Engineer: The surface our nanobody covers is a stretch of strand near the target's N terminus, with neighbouring helices and a loop. The target is a RelE/ParE family toxin of a type II toxin-antitoxin system from Haliscomenobacteraceae.

Target sequence: MPTRHILITPAAQAGLTQARDYLNERRDGLGDEFINDFLDVVNPLLSFPDLYPPVRGKIRRGIVNRFRYIFTYIVQDDAIVIARVIHGRTNTEYY

Starting nanobody: QVQLQESGGGLVQAGGSLRLSCAASGQTSSIGLMGWFRQAPGKEREFVALILLRSGSTYYADSVQGRFTISRDNAETTVYLQMNSLKPEDTAVYYCAALRRGGIAYLDNYDYWGQGTQVTVSS

In silico complex, binder last:
């Protein structure tokens, strides 16, 4: 069976970095906990690419529940592409 | 085991071009994607570009979008980075990296790395 990668686009990486830095300013290590939670939430996509619901066209949305961040992704033949990572309260267009 | 060897670095004037190469050898059938990173003195290593070896899809850092092009040689596991319109801030050691199929391409969490090639852009 061909396996996929999880790719984190530059836009999603910027969102992850912004979230990590913001959370670390609130409490030492909190941003690192967020990154670990995000990786735990996306890792199952390697086995179950359709795990999280679609929101528009090919775009699907998952949630990093503890931190109320959302991410969007697209499933491609050889990759699961994480397109955006944003705080749930700041983008109502992704529901 | 995979080994990566970069070549093509050097000194170039601002506005100029360079082409970097990265040849992979060893168990290359296990590699699913390859990419380029760079590290300037005193800074963290940063993502530049990546290419998925099966589909050929490419992704770029915002700072290089439109100026750099990653490509590959289908006959061998070799990737190239064409760098145009070079700026002094592009000065860094450039590293080739590879990730096995089924990996997560997050930051510099890649399985294999080259030794790096110096790119210096003078004004």
């Amino acid at each position: 069976m061909p396996t996929r990668h999880i790719l984190i686009t530059p836009a999603a990486q910027a969102g992850l970095t912004q979230a990590r830095d913001y959370l670390n300013e609130r409490r030492d290590g909190l941003g690192d906990e967020f990154i670990n939670d995000f990786l735990d939430v996306v890792n199952p996509l390697l086995s179950f690419p359709d795990l999280y619901p679609p929101v528009r066209g090919k775009i699907r949305r998952g949630i990093v529940n503890r931190f109320r961040y959302i991410f969007t992704y697209i499933v491609q033949d050889d990759a699961i592409v994480i397109a955006r990572v944003i705080h749930g309260r700041t983008n109502t267009e992704y529901y | 085991q995979v080994q990566l060897q970069e070549s093509g670095g050097g000194l170039v004037q601002a506005g100029g071009s360079l082409r970097l190469s990265c040849a992979a050898s060893g168990q290359t059938s296990s590699i699913g994607l390859m990419g380029w990173f760079r590290q300037a003195p005193g800074k963290e290593r940063e993502f530049v570009a990546l290419i998925l070896l099966r589909s050929g899809s490419t992704y770029y850092a915002d700072s290089v979008q439109g100026r750099f092009t990653i490509s590959r040689d289908n006959a061998e596991t070799t990737v190239y980075l064409q760098m145009n319109s070079l700026k002094p801030e592009d000065t860094a050691v450039y590293y080739c990296a590879a990730l096995r199929r089924g990996g997560i391409a997050y930051l510099d969490n890649y399985d294999y790395w080259g030794q790096g090639t110096q790119v210096t852009v003078s004004s």

Analyst: Every structure and binding effect here comes from computation rather than measurement. Numbering is sequential along each chain, with no antibody scheme.

Engineer: What does G to S at position 102, in the binder's CDR3, do?

Analyst: It causes a large predicted loss. G102 makes a backbone-to-backbone hydrogen bond with target R4, whereas the serine mutant has no reliable placement. Glycine may allow a bend or close approach that a side chain hinders.

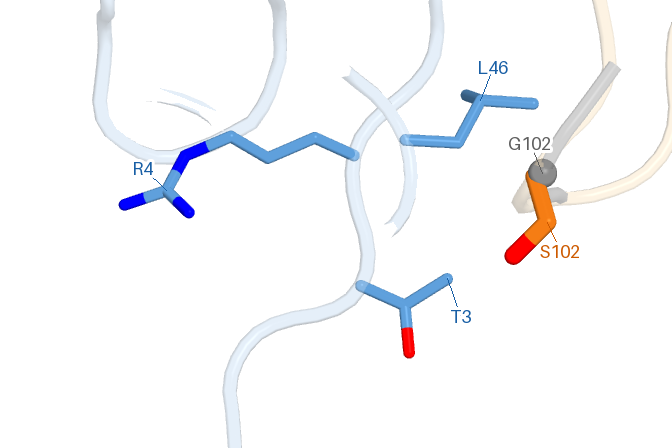
G to S at position 102, with the old residue gray, the new one orange, and target T3, R4 and L46 blue. These views use one predicted model apiece and draw its polar contacts as dashes; only those that persist from model to model count as bonds in the text.

Engineer: And Y to I at position 106 with L to E at position 107, also in CDR3?

Analyst: That is a predicted loss. Binder Y106 lies against target I8, Q13, L16 and I35, and binder L107 against Q13. The mutant's pose is uncertain. Removing the ring or adding charge beside this largely nonpolar patch could be responsible.

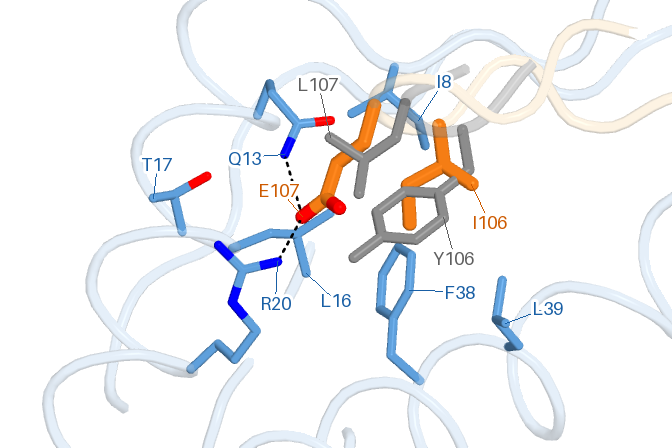
Y to I at position 106 and L to E at position 107, with target I8, Q13 and L16.

Engineer: What about G to F at position 102?

Analyst: The predicted loss is large. No dependable pose remains to show the backbone bond to target R4. Since small polar serine and bulky phenylalanine both fare badly, the likely problem is having a side chain at all.

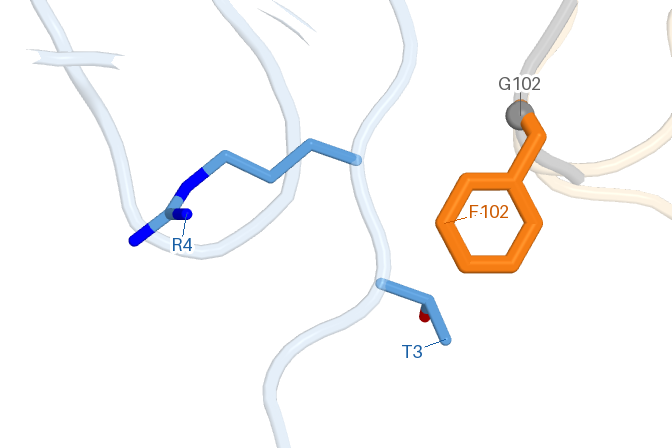
G to F at position 102, with target T3 and R4.

Engineer: How about L to W at position 33, in CDR1, with R to I at position 101, in CDR3?

Analyst: Together they give a large predicted loss. Both original residues rest on target H5, and the mutant's contacts are unresolved. Tryptophan may crowd that spot, but its effect cannot be separated from isoleucine's.

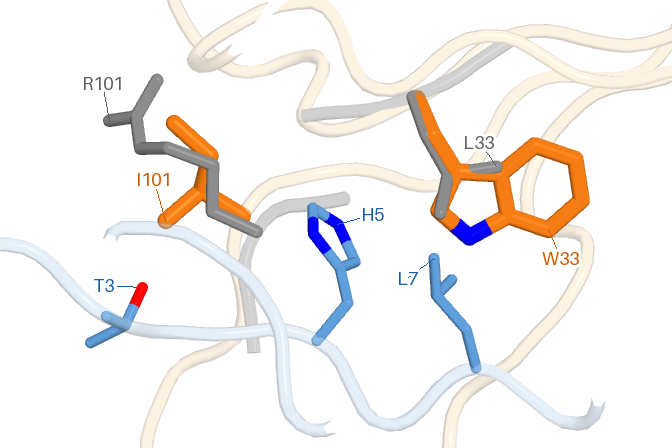
L to W at position 33 and R to I at position 101, laid onto the earlier pose, with target T3, H5 and L7.

Engineer: Take Y to R at position 59, in CDR2, with G to R at position 102.

Analyst: A predicted loss follows. Binder Y59 touches target L7 and V81 and hydrogen-bonds to Q76, while the mutant cannot be placed with confidence. Losing the glycine is a plausible cause, though a charge beside those nonpolar residues may also matter.

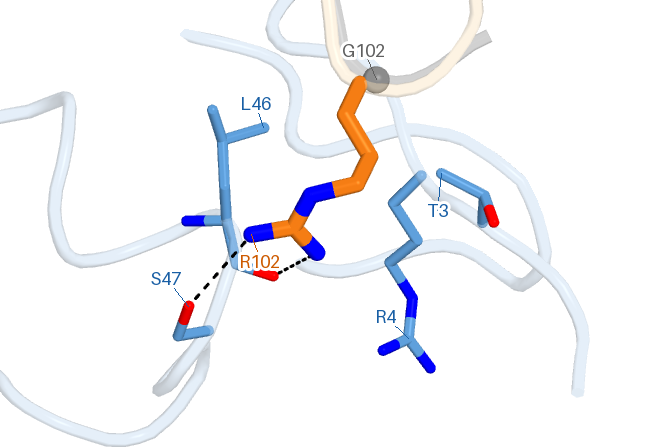
G to R at position 102, with target T3, R4, L46 and S47.

Engineer: What of G to L at position 32, in CDR1, with R to K at position 101?

Analyst: This mutant shows a large predicted loss. Binder G32 only grazes target H5, and binder R101 leans on it. With the new pose unclear, those contacts explain little. Lysine keeps the charge, so shape or loop flexibility may be involved.

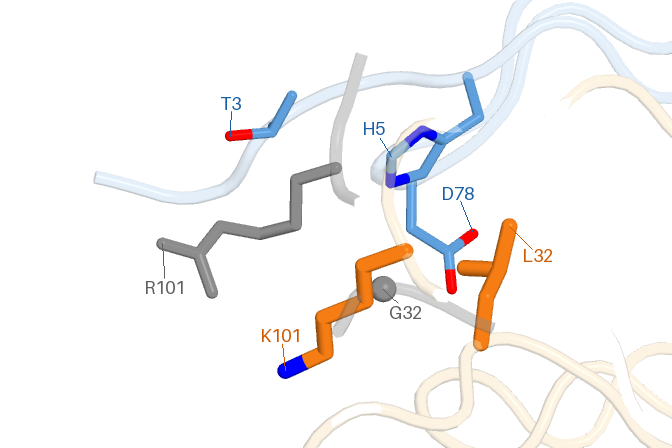
G to L at position 32 and R to K at position 101, with target T3, H5 and D78.

Engineer: And L to Y at position 33?

Analyst: It brings a predicted gain and becomes the running best. Leucine touches target H5, while tyrosine reaches both H5 and L7, plausibly covering the strand better. Elsewhere, binder F47 meets target P10, and binder A105 and Y106 gain hydrogen bonds to target Q13 and T17 respectively. Some contacts go, including the bond from binder Y59 to target Q76.

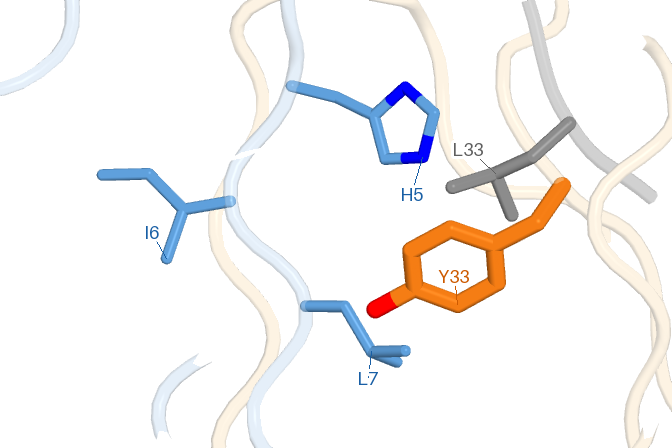
L to Y at position 33, with target H5, I6 and L7.

Engineer: With Y33 carried forward, what does Y to F at position 106 do?

Analyst: The result is a large predicted loss. Here binder Y106 sits against target L16 and I35 and hydrogen-bonds to T17 and R20. Phenylalanine lacks only the hydroxyl, yet leaves no trustworthy pose, suggesting that those polar contacts help seat the ring.

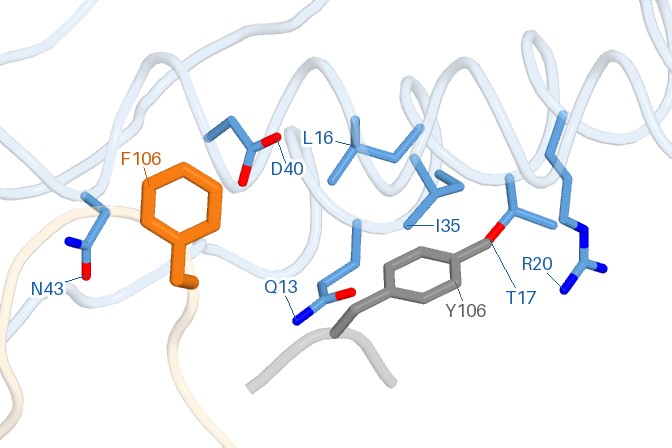
Y to F at position 106, laid onto the earlier pose, with target L16, T17, R20 and I35.

Engineer: How about Y to M at position 59 with R to K at position 101?

Analyst: They produce a large predicted loss. In the running best, Y59 covers target L7 and P10, while binder R101 touches target T3 and hydrogen-bonds to its backbone. The mutant's placement is uncertain, and either mutation could be the cause.

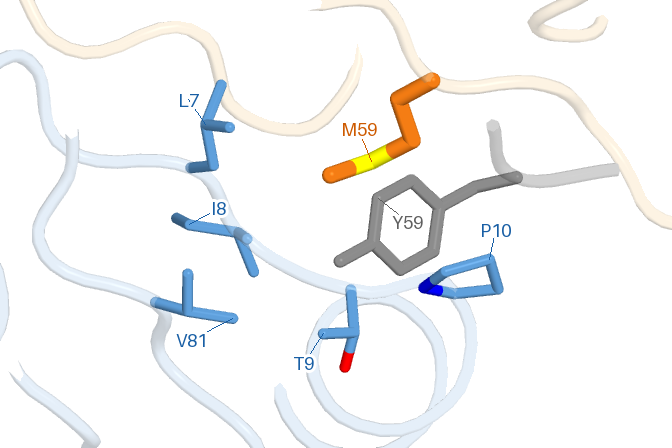
Y to M at position 59, with target L7, I8, T9, P10 and V81.

Engineer: And Y to M at position 59 alone?

Analyst: That suffices for a large predicted loss. Tyrosine's contacts with target L7 and P10 give way to an unresolved interface. In this version of the binder, flexible methionine apparently cannot stand in for the ring.

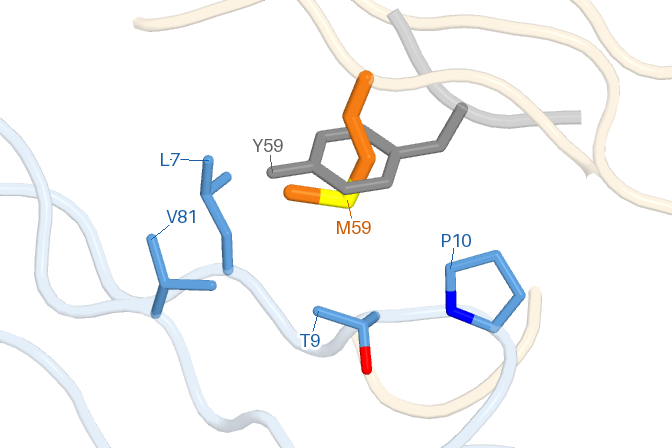
Y to M at position 59, with target L7, T9, P10 and V81.

Engineer: What happens with G to S at position 32?

Analyst: Another large predicted loss. Glycine's faint contact with target H5 does not explain it, and the mutant has no reliable pose. Both mutants that replace this glycine do poorly, so it may support the shape of CDR1.

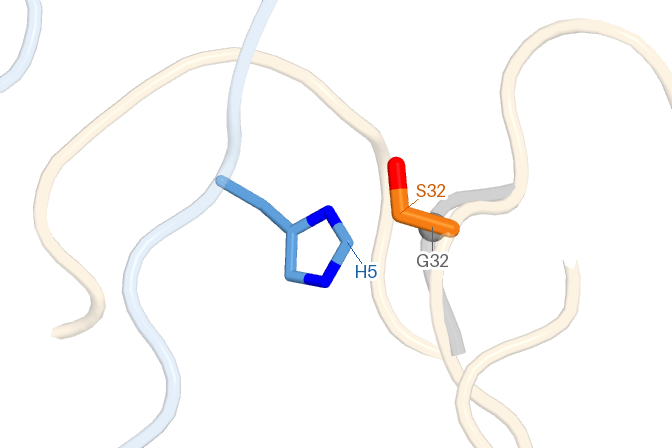
G to S at position 32, laid onto the earlier pose, with target H5.

Engineer: Take Y to L at position 33 with L to Q at position 52, in CDR2.

Analyst: The pair yields a predicted gain and is the new running best. Binder Q52 keeps leucine's contact with target L7 and adds hydrogen bonds to H5 and Q76. Binder L33 touches target H5 but gives up L7. Binder A105 regains its backbone bond to target I6, and binder Y106 trades its bond to target T17 for contact with I8.

Because position 33 reverts, Q52 alone separates this mutant from the start and accounts for its advantage there. Its amide probably suits the polar groups bordering target L7.

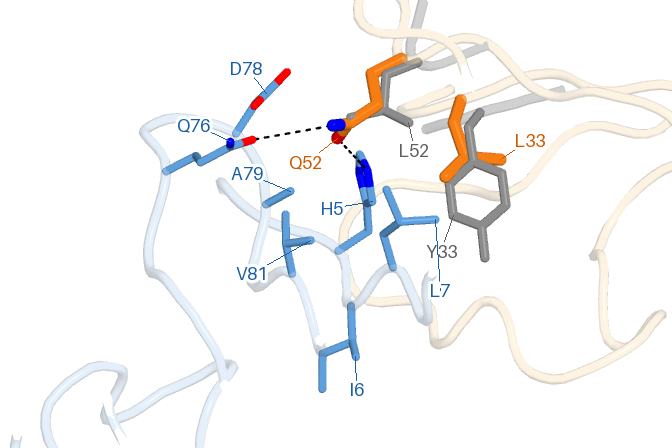
L to Q at position 52 and Y to L at position 33, with target H5, L7 and Q76.

Engineer: What about L to N at position 107?

Analyst: Predicted binding is essentially unchanged, so leucine stays. Both residues hydrogen-bond through their backbone to target Q13. Asparagine replaces leucine's packing there with another hydrogen bond, apparently an even trade.

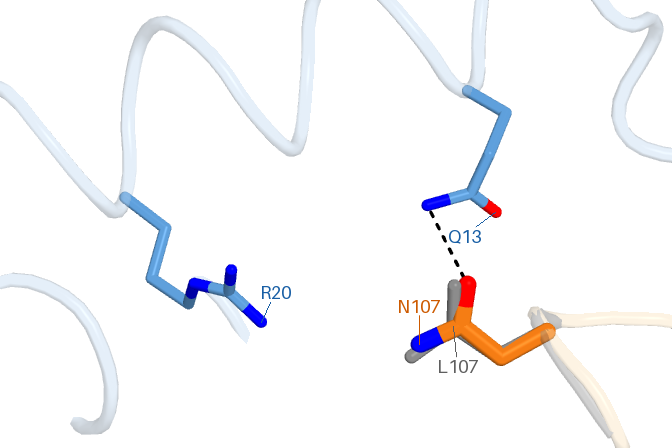
L to N at position 107, with target Q13 and R20.

Engineer: And R to K at position 101 with Y to F at position 106?

Analyst: This comes out as a predicted loss. Binder R101 rests on target M1, whereas lysine just brushes target R4. Binder F106 keeps tyrosine's contacts with target I8, Q13, L16 and I35 but misses L39. Either change could contribute.

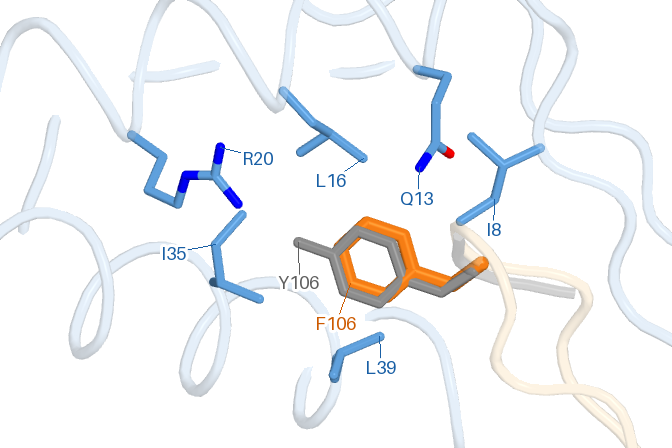
Y to F at position 106, with target I8, Q13, L16, I35 and L39.

Engineer: How does Y to T at position 106 fare?

Analyst: It suffers a large predicted loss. Tyrosine spans the target patch around I8, L16, I35 and L39, while the threonine mutant finds no convincing placement. Threonine has a hydroxyl but is probably too short to fill that space.

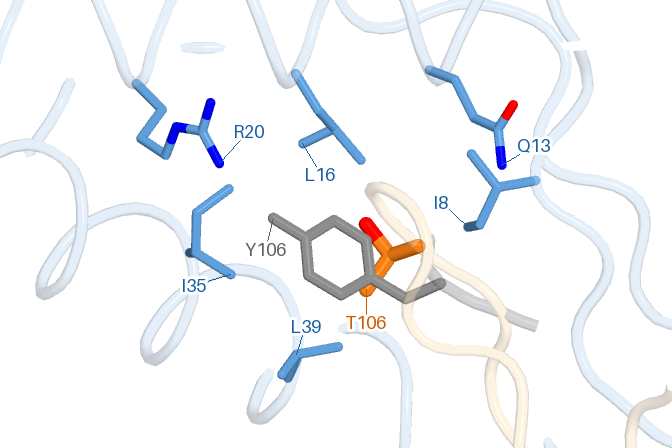
Y to T at position 106, with target I8, L16, I35 and L39.

Engineer: What of L to I at position 33 with Y to M at position 59?

Analyst: A predicted gain makes this the running best. Binder I33 touches target L7 as well as H5, and binder M59 keeps tyrosine's contacts with target L7, T9 and P10. Binder Q52 gains packing against target H5 but loses its bond to Q76. Binder L99 leaves target H5, and binder L107 loses its backbone bond to target Q13.

Reaching L7 echoes the earlier tyrosine at position 33, though neither mutation is isolated here. Methionine's earlier loss suggests that its effect depends on its neighbours.

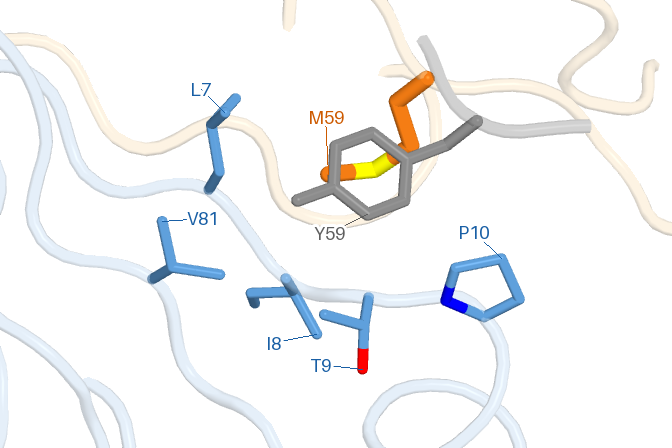
Y to M at position 59, with target L7, T9, P10 and V81.

Engineer: Which design is best overall?

Analyst: The one carrying I33, Q52 and M59, a large predicted gain over the start with a confidently modelled interface.

Its sequence: QVQLQESGGGLVQAGGSLRLSCAASGQTSSIGIMGWFRQAPGKEREFVALIQLRSGSTMYADSVQGRFTISRDNAETTVYLQMNSLKPEDTAVYYCAALRRGGIAYLDNYDYWGQGTQVTVSS

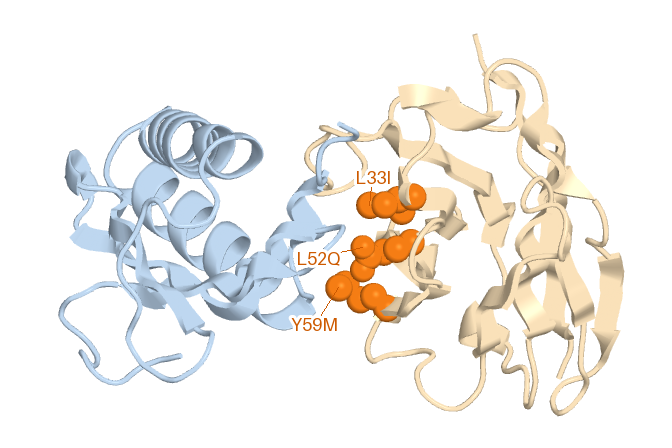
The whole final complex, target pale blue and binder pale orange, with side chains that differ from the start as orange spheres.

Engineer: So what does this target want from a binder?

Analyst: The predictions favor a CDR3 that pairs backbone to backbone with the target: binder G102 with target R4, and binder G103 and A105 with target I6. They favor tyrosine at binder position 106, across target I8, Q13, L16, I35 and L39.

Over target H5 and L7, they favor a side chain at binder position 33 that reaches both, such as isoleucine, beside a hydrogen-bonding glutamine at 52. Position 59 covers target L7 and P10 with tyrosine, or with methionine alongside binder I33 and Q52. Binder R54 and S55 engage target D78, though neither is varied, and position 107 accepts leucine or asparagine.

They argue against replacing binder G32, G102 or Y106. Keeping R101 is prudent too, although its replacements appear only together with other mutations.